Researcher: The target is a DUF4429 domain-containing protein from Nocardiaceae, possibly a single domain of it: MAERVYLEYRLDENVIFVLDHRTVEVFDAAVRIASGGRCRWHVDQLGVDAKPTRDGTKVVLGLRTSDGSIGYSGDRMKFTVTDEQLPHLLAFFDRAKAARALNR

The starting nanobody, numbered sequentially along its chain, is: QVQLVESGGGLVQAGGSLRLSCAASGSIASMDFAGWYRQAPGKQRELVAAITKYGLIVYADSVKGRFTLSRDNAKNTVYLQMNSLKPEDTAVYYCNVARSRSYWGQGTQVTVSS

This is the structural model for those sequences.
Amino acid sequence: MAERVYLEYRLDENVIFVLDHRTVEVFDAAVRIASGGRCRWHVDQLGVDAKPTRDGTKVVLGLRTSDGSIGYSGDRMKFTVTDEQLPHLLAFFDRAKAARALNR
Amino acid sequence: QVQLVESGGGLVQAGGSLRLSCAASGSIASMDFAGWYRQAPGKQRELVAAITKYGLIVYADSVKGRFTLSRDNAKNTVYLQMNSLKPEDTAVYYCNVARSRSYWGQGTQVTVSS
């Protein structure tokens, strides 16, 4: 019987990340619903990048391309996180990457 | 409790290379996150590179193509290979590993002269 993976990570009062087997969904209460306050990706398609800024590290989500970058098409989301938050957020996406090996 | 010891810093001419090492007293393979930050005088600490348990790797844009992060789980050591060094790379470099708790080294100075 295939194992089911479920993981939640709450970044702050507004933002929750959910991994349900092979799907990542982001709930962001600060983003208006009409403008895409919720985004969903299959783990095979999700790309993650991180860039330092003067206010912390900006983590960017989107559809990954064949060269490993995040493409311009599809939904993109950005979160600026502290040094204390960064390991936990990246660990969440690391589990999402590992879920690519799970059976459907 | 995990202790981290950084080494490999020093003074180098622009265009040169250094390899930073971060030796851990505990298992690196069990950590969800391992990486390097740097802090130049008067600036905030910034991420340089990080690797996760299952191999997600990220680099700051300013170091992509020049720096390579790697991990040797058998030696409990994280490495930062720094090539084509520039004066703006001058900083104290800190090793960071994390699982439920975050552990930091004391820092190693890298100075790149023009």

Modeller: All the structures and binding effects here are computed predictions, not laboratory measurements.

Researcher: Does F33L, in the nanobody's CDR1, strengthen binding to the target?

Modeller: No, predicted binding gets much weaker. In the starting design, our template, F33 rests against the target's L86, P87 and L90, a nonpolar helical patch. With leucine, no reliable complex emerges. Leucine is also hydrophobic, but probably cannot cover the patch as the broad, flat ring does.

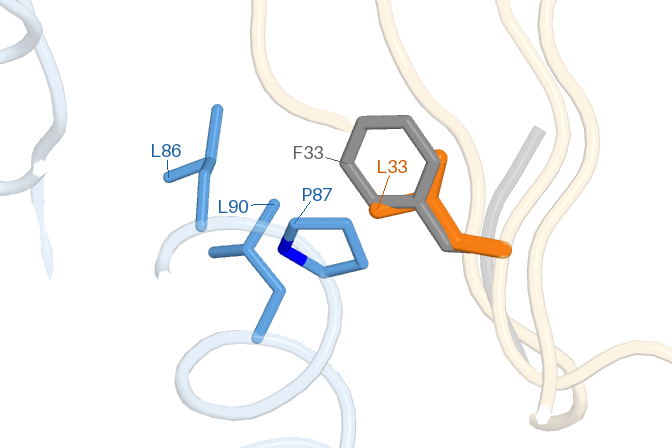
F33L is shown with target residues L86, P87 and L90, with the old side chain gray, the new one orange and the target's residues blue. Dashes in these pictures mark polar contacts in a single prediction; some don't hold up in repeat predictions, and the text doesn't count them.

Researcher: Judge the N96W variant, at the base of CDR3: does binding drop?

Modeller: Yes, it is predicted to drop sharply. The binder's N96 only grazes target P87, and the tryptophan version has no dependable placement. A light contact need not mean spare room, and the large indole may crowd the interface or the nanobody itself.

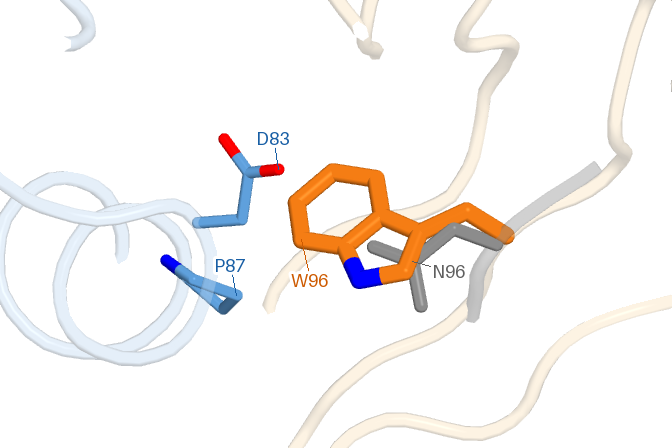
N96W, laid onto the template's pose, is shown with target residues D83 and P87.

Researcher: How does D32R, in CDR1, stack up against the template?

Modeller: Far behind it in predicted binding. The binder's D32 lies against target A91, and with arginine the binding mode becomes uncertain. No salt bridge is lost, so the contacts give no clear cause. The mutation both lengthens the side chain and reverses its charge, and either could matter.

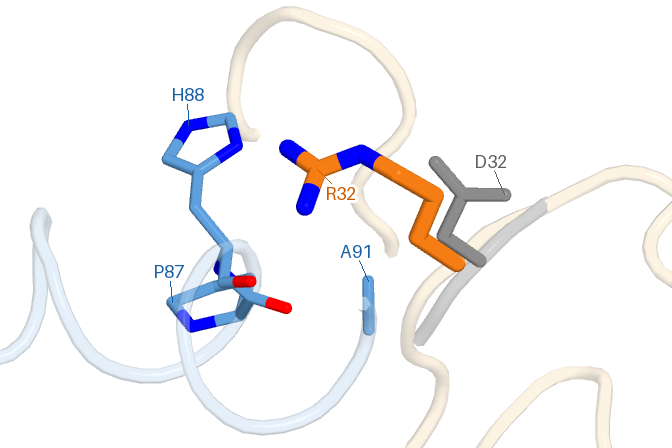
D32R, laid onto the template's pose, is shown with target residues P87, H88 and A91.

Researcher: What verdict would you give V58N, in CDR2?

Modeller: Strongly unfavourable; predicted binding goes down. The binder's V58 sits against the target's A50, on a strand, while the asparagine variant finds no convincing fit. An alanine methyl group suits a nonpolar neighbour, and an amide there probably gives up water without gaining a hydrogen-bond partner.

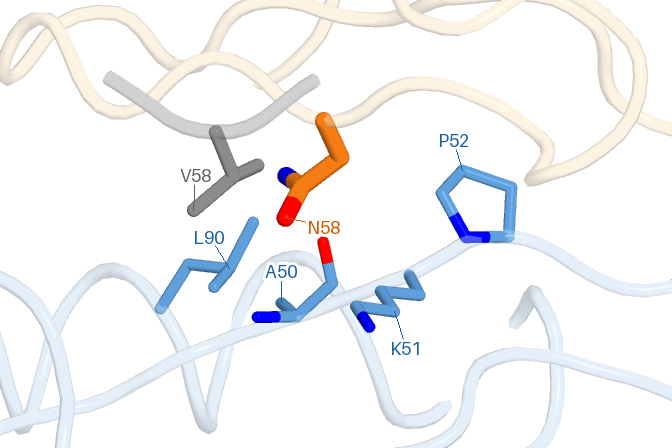
V58N is shown with target residues A50, K51, P52 and L90.

Researcher: Does T52E, also in CDR2, strengthen binding?

Modeller: No, modelled binding gets far weaker. The binder's T52 touches target L90 and D94 and forms a hydrogen bond with D94. Glutamate leaves the complex poorly defined. It would put a negative charge between a leucine and an aspartate, likely a poor match for both.

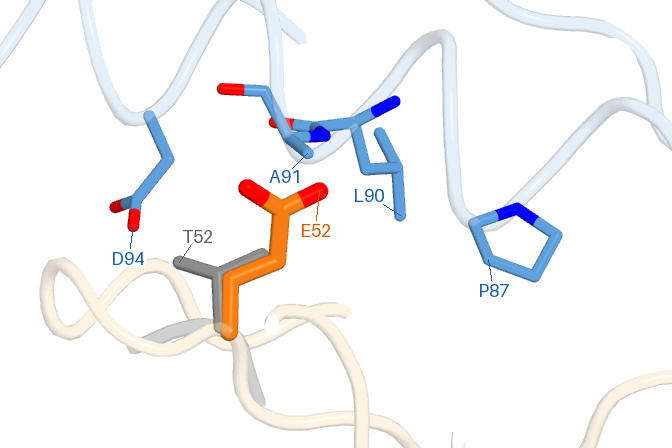
T52E, laid onto the template's pose, is shown with target residues P87, L90, A91 and D94.

Researcher: Judge A98G, in CDR3: does binding drop?

Modeller: Yes, the predicted drop is large. The binder's A98 meets the ring of target P87, and the glycine variant cannot be placed with confidence. Glycine removes the methyl group and loosens the backbone, so the cost could come from lost packing, a floppier loop or both.

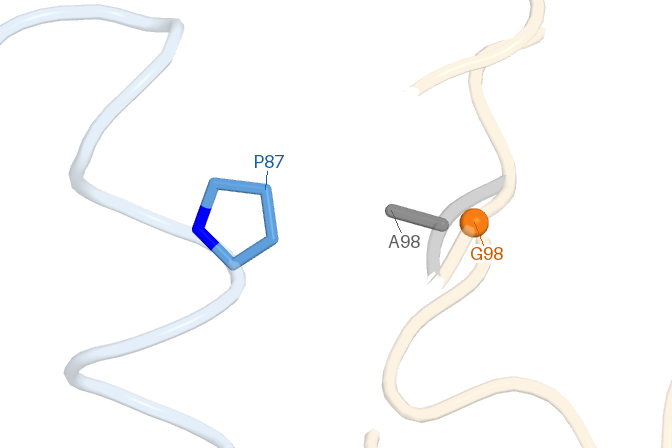
A98G, laid onto the template's pose, is shown with target residue P87.

Researcher: How does K53L, in CDR2, compare with the template?

Modeller: It comes out ahead in predicted binding, so it becomes the new template. Lysine and leucine both hydrogen-bond to target D94 through the backbone, and the lysine has no salt bridge to lose. Elsewhere, the binder's V58 gains contact with target D49. The leucine makes no new contact itself, so the contacts don't really explain the gain, though a small shift in the loop's seating is possible.

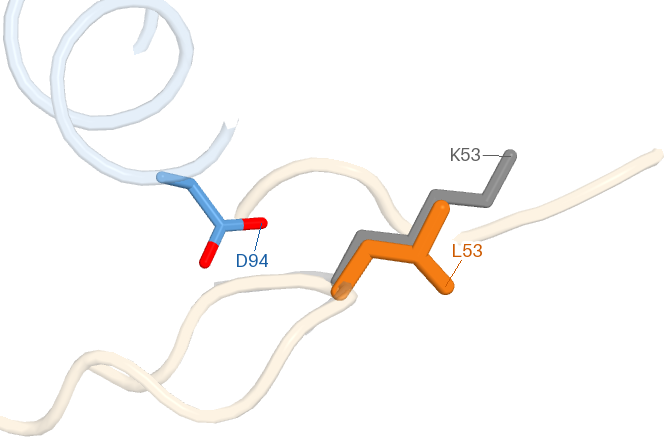
K53L is shown with target residue D94.

Researcher: What is your verdict on the binder's A50T, at the start of CDR2?

Modeller: Unfavourable; computed binding falls steeply. This alanine just brushes target L90, and with threonine no trustworthy arrangement appears. I would infer a tight space, with little room for a branched side chain or its hydroxyl group.

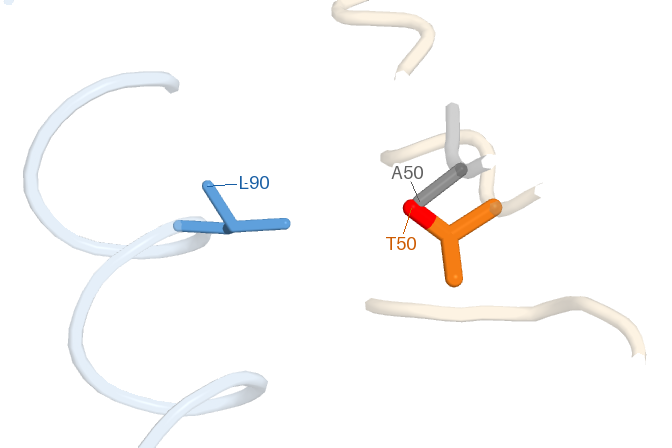
The binder's A50T mutation is shown with target residue L90.

Researcher: Does T52L strengthen binding?

Modeller: Yes, it strengthens predicted binding, and the template now carries both L52 and L53. Leucine keeps threonine's contacts with target L90 and D94 but gives up the hydrogen bond to D94. Nearby, the binder's G55 gains a backbone hydrogen bond to D94, its Y54 picks up target R95, and its D32 settles against target A91 again. Binder Y54 loses a backbone hydrogen bond to target K97, and binder V58 leaves target D49.

Leucine plausibly offers L90 a better nonpolar partner while the loop's backbone satisfies D94. A side-chain hydrogen bond can be worth trading when other groups can serve its partner.

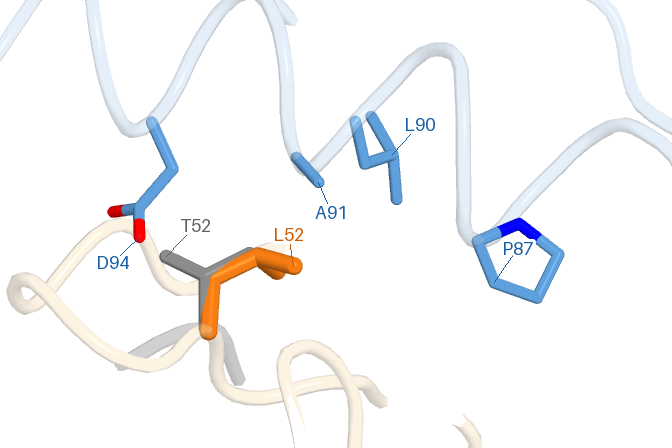
T52L is shown with target residues P87, L90, A91 and D94.

Researcher: Judge Y54R, in CDR2: does binding drop?

Modeller: Yes, it drops heavily in the prediction. The binder's Y54 lies across the target's D94, R95 and A98, with its backbone hydrogen-bonded to D94. Arginine yields no well-defined complex. Although it could in principle pair with D94, it removes the aromatic surface and brings positive charge near target R95 and K97, which may outweigh any attraction.

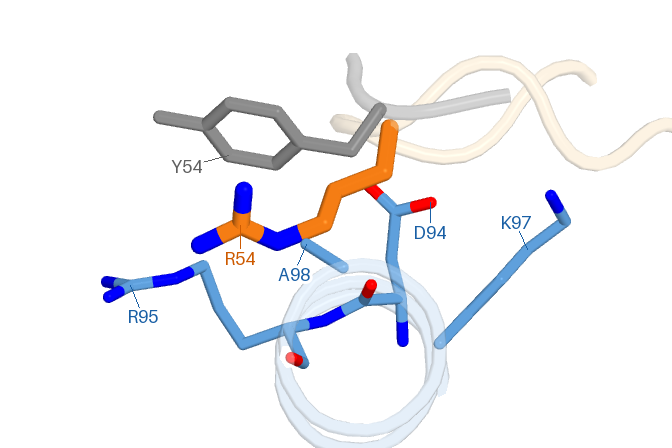
Y54R, laid onto the template's pose, is shown with target residues D94, R95, K97 and A98.

Researcher: How does L56Y, further along CDR2, stack up against the template?

Modeller: Far behind it on modelled binding. The binder's L56 nestles against target F93 and D94, and its backbone also hydrogen-bonds to D94. The tyrosine variant has no reliable pose. A longer, rigid ring may simply not fit the space that leucine occupies.

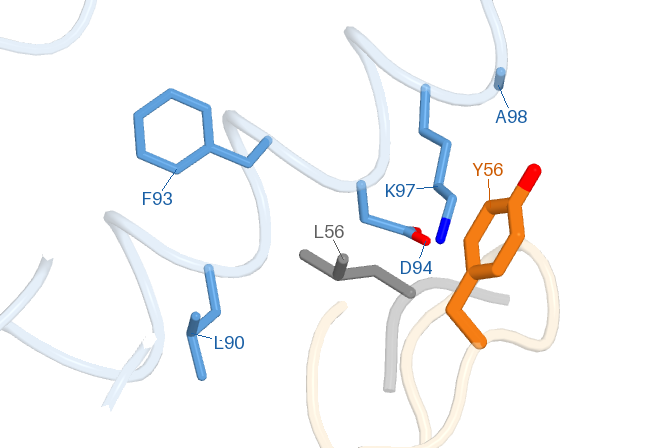
L56Y is shown with target residues L90, F93, D94, K97 and A98.

Researcher: What verdict would you give L52H?

Modeller: Strongly unfavourable; expected binding goes down. The binder's L52 contacts target L90 and D94, whereas histidine leaves the docking unresolved. Histidine can donate a hydrogen bond to an aspartate, but its flat, polar ring probably fits poorly beside L90.

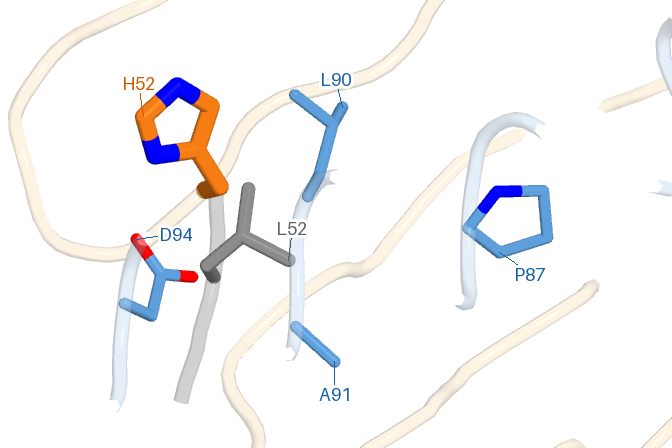
L52H is shown with target residues P87, L90, A91 and D94.

Researcher: Does L56F strengthen binding?

Modeller: No, predicted binding gets much weaker. Phenylalanine keeps the packing and the backbone hydrogen bond with target D94, but it touches target V48 instead of F93. That suggests the ring cannot sit where leucine does. Since both aromatic replacements fare badly, shape is a likelier problem than tyrosine's hydroxyl alone.

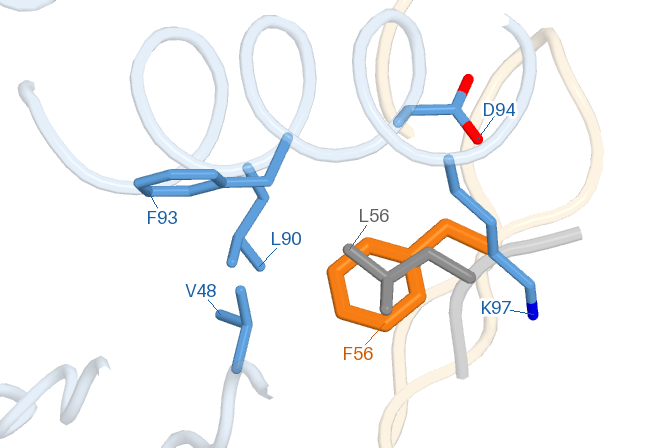
L56F is shown with target residues V48, L90, F93, D94 and K97.

Researcher: Judge G55R, in the CDR2 turn: does binding drop?

Modeller: Yes, computed binding drops a long way. The binder's G55 makes a backbone hydrogen bond to target D94. Arginine loses that bond and only skims target D94 and K97, while the binder's framework Q44 stops packing against target R54. Glycine allows backbone angles that other residues resist, so arginine may distort the turn, and its charge is probably unwelcome near K97.

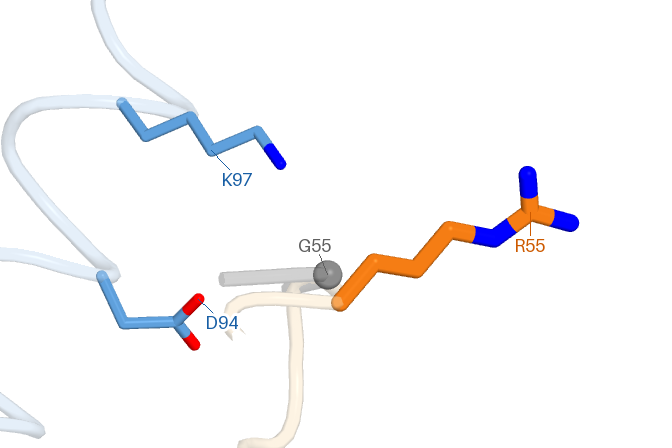
G55R is shown with target residues D94 and K97.

Researcher: How does F33G compare with the template?

Modeller: It falls far behind in predicted binding. Glycine removes the whole side chain that covers target L86, P87 and L90, and no credible complex remains. Together with F33L, this suggests the patch needs a large nonpolar surface, which the phenyl ring supplies.

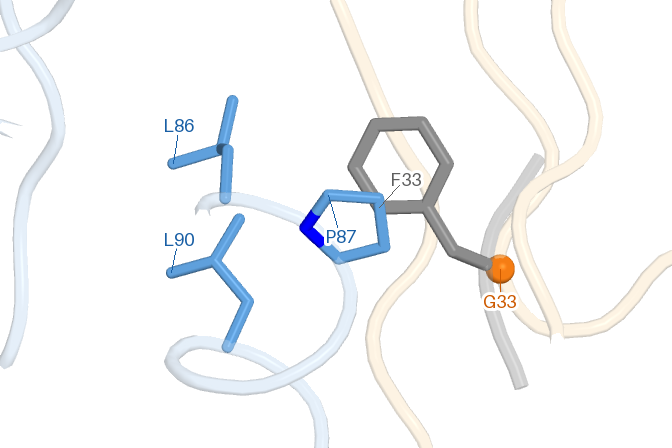
F33G, laid onto the template's pose, is shown with target residues L86, P87 and L90.

Researcher: What is your verdict on L52I?

Modeller: Unfavourable; predicted binding goes down sharply. Leucine's fit against target L90 and D94 gives way to an uncertain pose. Isoleucine has the same size and similar hydrophobicity, so the difference is probably shape. It branches next to the backbone, as the tolerated threonine does, but it is bulkier and lacks threonine's hydrogen bond to D94.

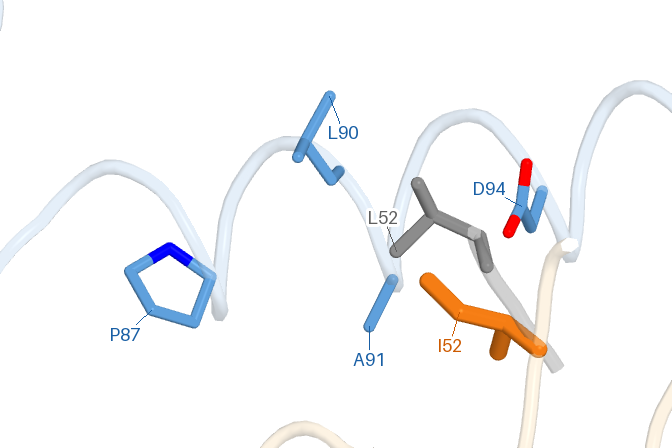
L52I is shown with target residues P87, L90, A91 and D94.

Researcher: Does L53K, which restores the original lysine, strengthen binding?

Modeller: No, predicted binding stays about the same, and the template keeps L53. Either residue makes the backbone hydrogen bond to target D94. Leucine's earlier advantage comes with T52 alongside and is not evident with L52, so this side chain's effect seems to depend on its neighbour.

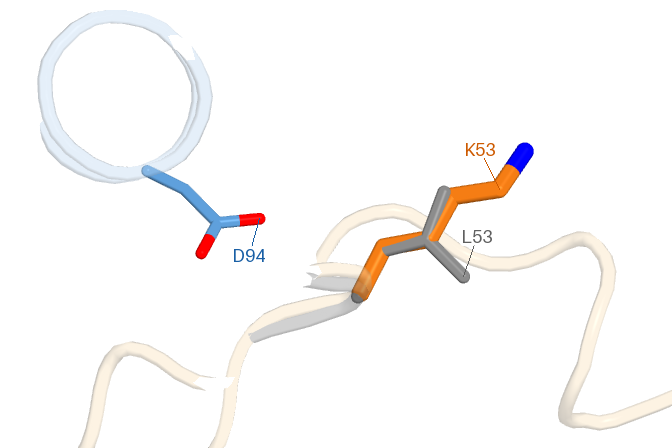
L53K is shown with target residue D94.

Researcher: Judge L52P: does binding drop?

Modeller: Yes, it is predicted to drop steeply. Where leucine lies against target L90 and D94, proline gives no settled binding mode. It has less reach, lacks a backbone NH and restricts the chain, which could upset the loop that holds D94.

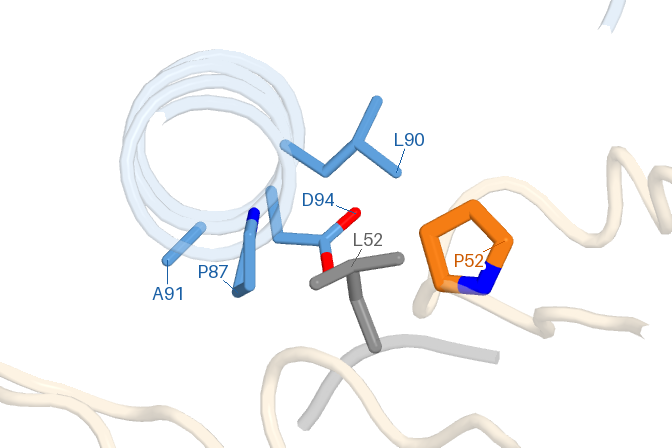
L52P is shown with target residues P87, L90, A91 and D94.

Researcher: Which design is best overall?

Modeller: The one carrying T52L and K53L, which has a confidently modelled interface and far better predicted binding than the start: QVQLVESGGGLVQAGGSLRLSCAASGSIASMDFAGWYRQAPGKQRELVAAILLYGLIVYADSVKGRFTLSRDNAKNTVYLQMNSLKPEDTAVYYCNVARSRSYWGQGTQVTVSS

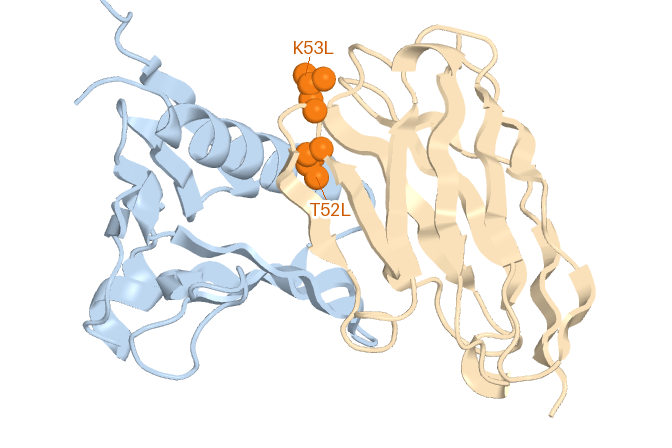
The whole final complex is shown with the target pale blue, the binder pale orange and the side chains changed by T52L and K53L as orange spheres.

Researcher: What does this target want from a binder?

Modeller: The predictions favour close nonpolar packing along the target's helical surface from L86 to A98, with backbone hydrogen bonds to its D94. On the binder, that means phenylalanine at 33 over target L86, P87 and L90, leucine at 52 against target L90, and leucine at 56 against target F93. The backbone from binder 53 to 56 holds D94, with tyrosine preferred at 54 and glycine at 55. Once L52 is present, position 53 takes leucine or lysine about equally.

Around that core, the predictions favour keeping the binder's small A50 and A98, its nonpolar V58, and its D32 and N96. The modelled framework adds salt bridges from binder R45, D61 and K64 to target D83, K51 and D49 respectively, though no mutation here tests them.

The predictions argue against arginine at binder 32, 54 or 55, aromatic rings at 56, extra bulk at 50 or 96, a polar amide at 58, and smaller side chains at 33 or 98. At 52 they disfavour glutamate, histidine, proline and even isoleucine, which suggests that a hydrophobic side chain helps here only when its shape also fits.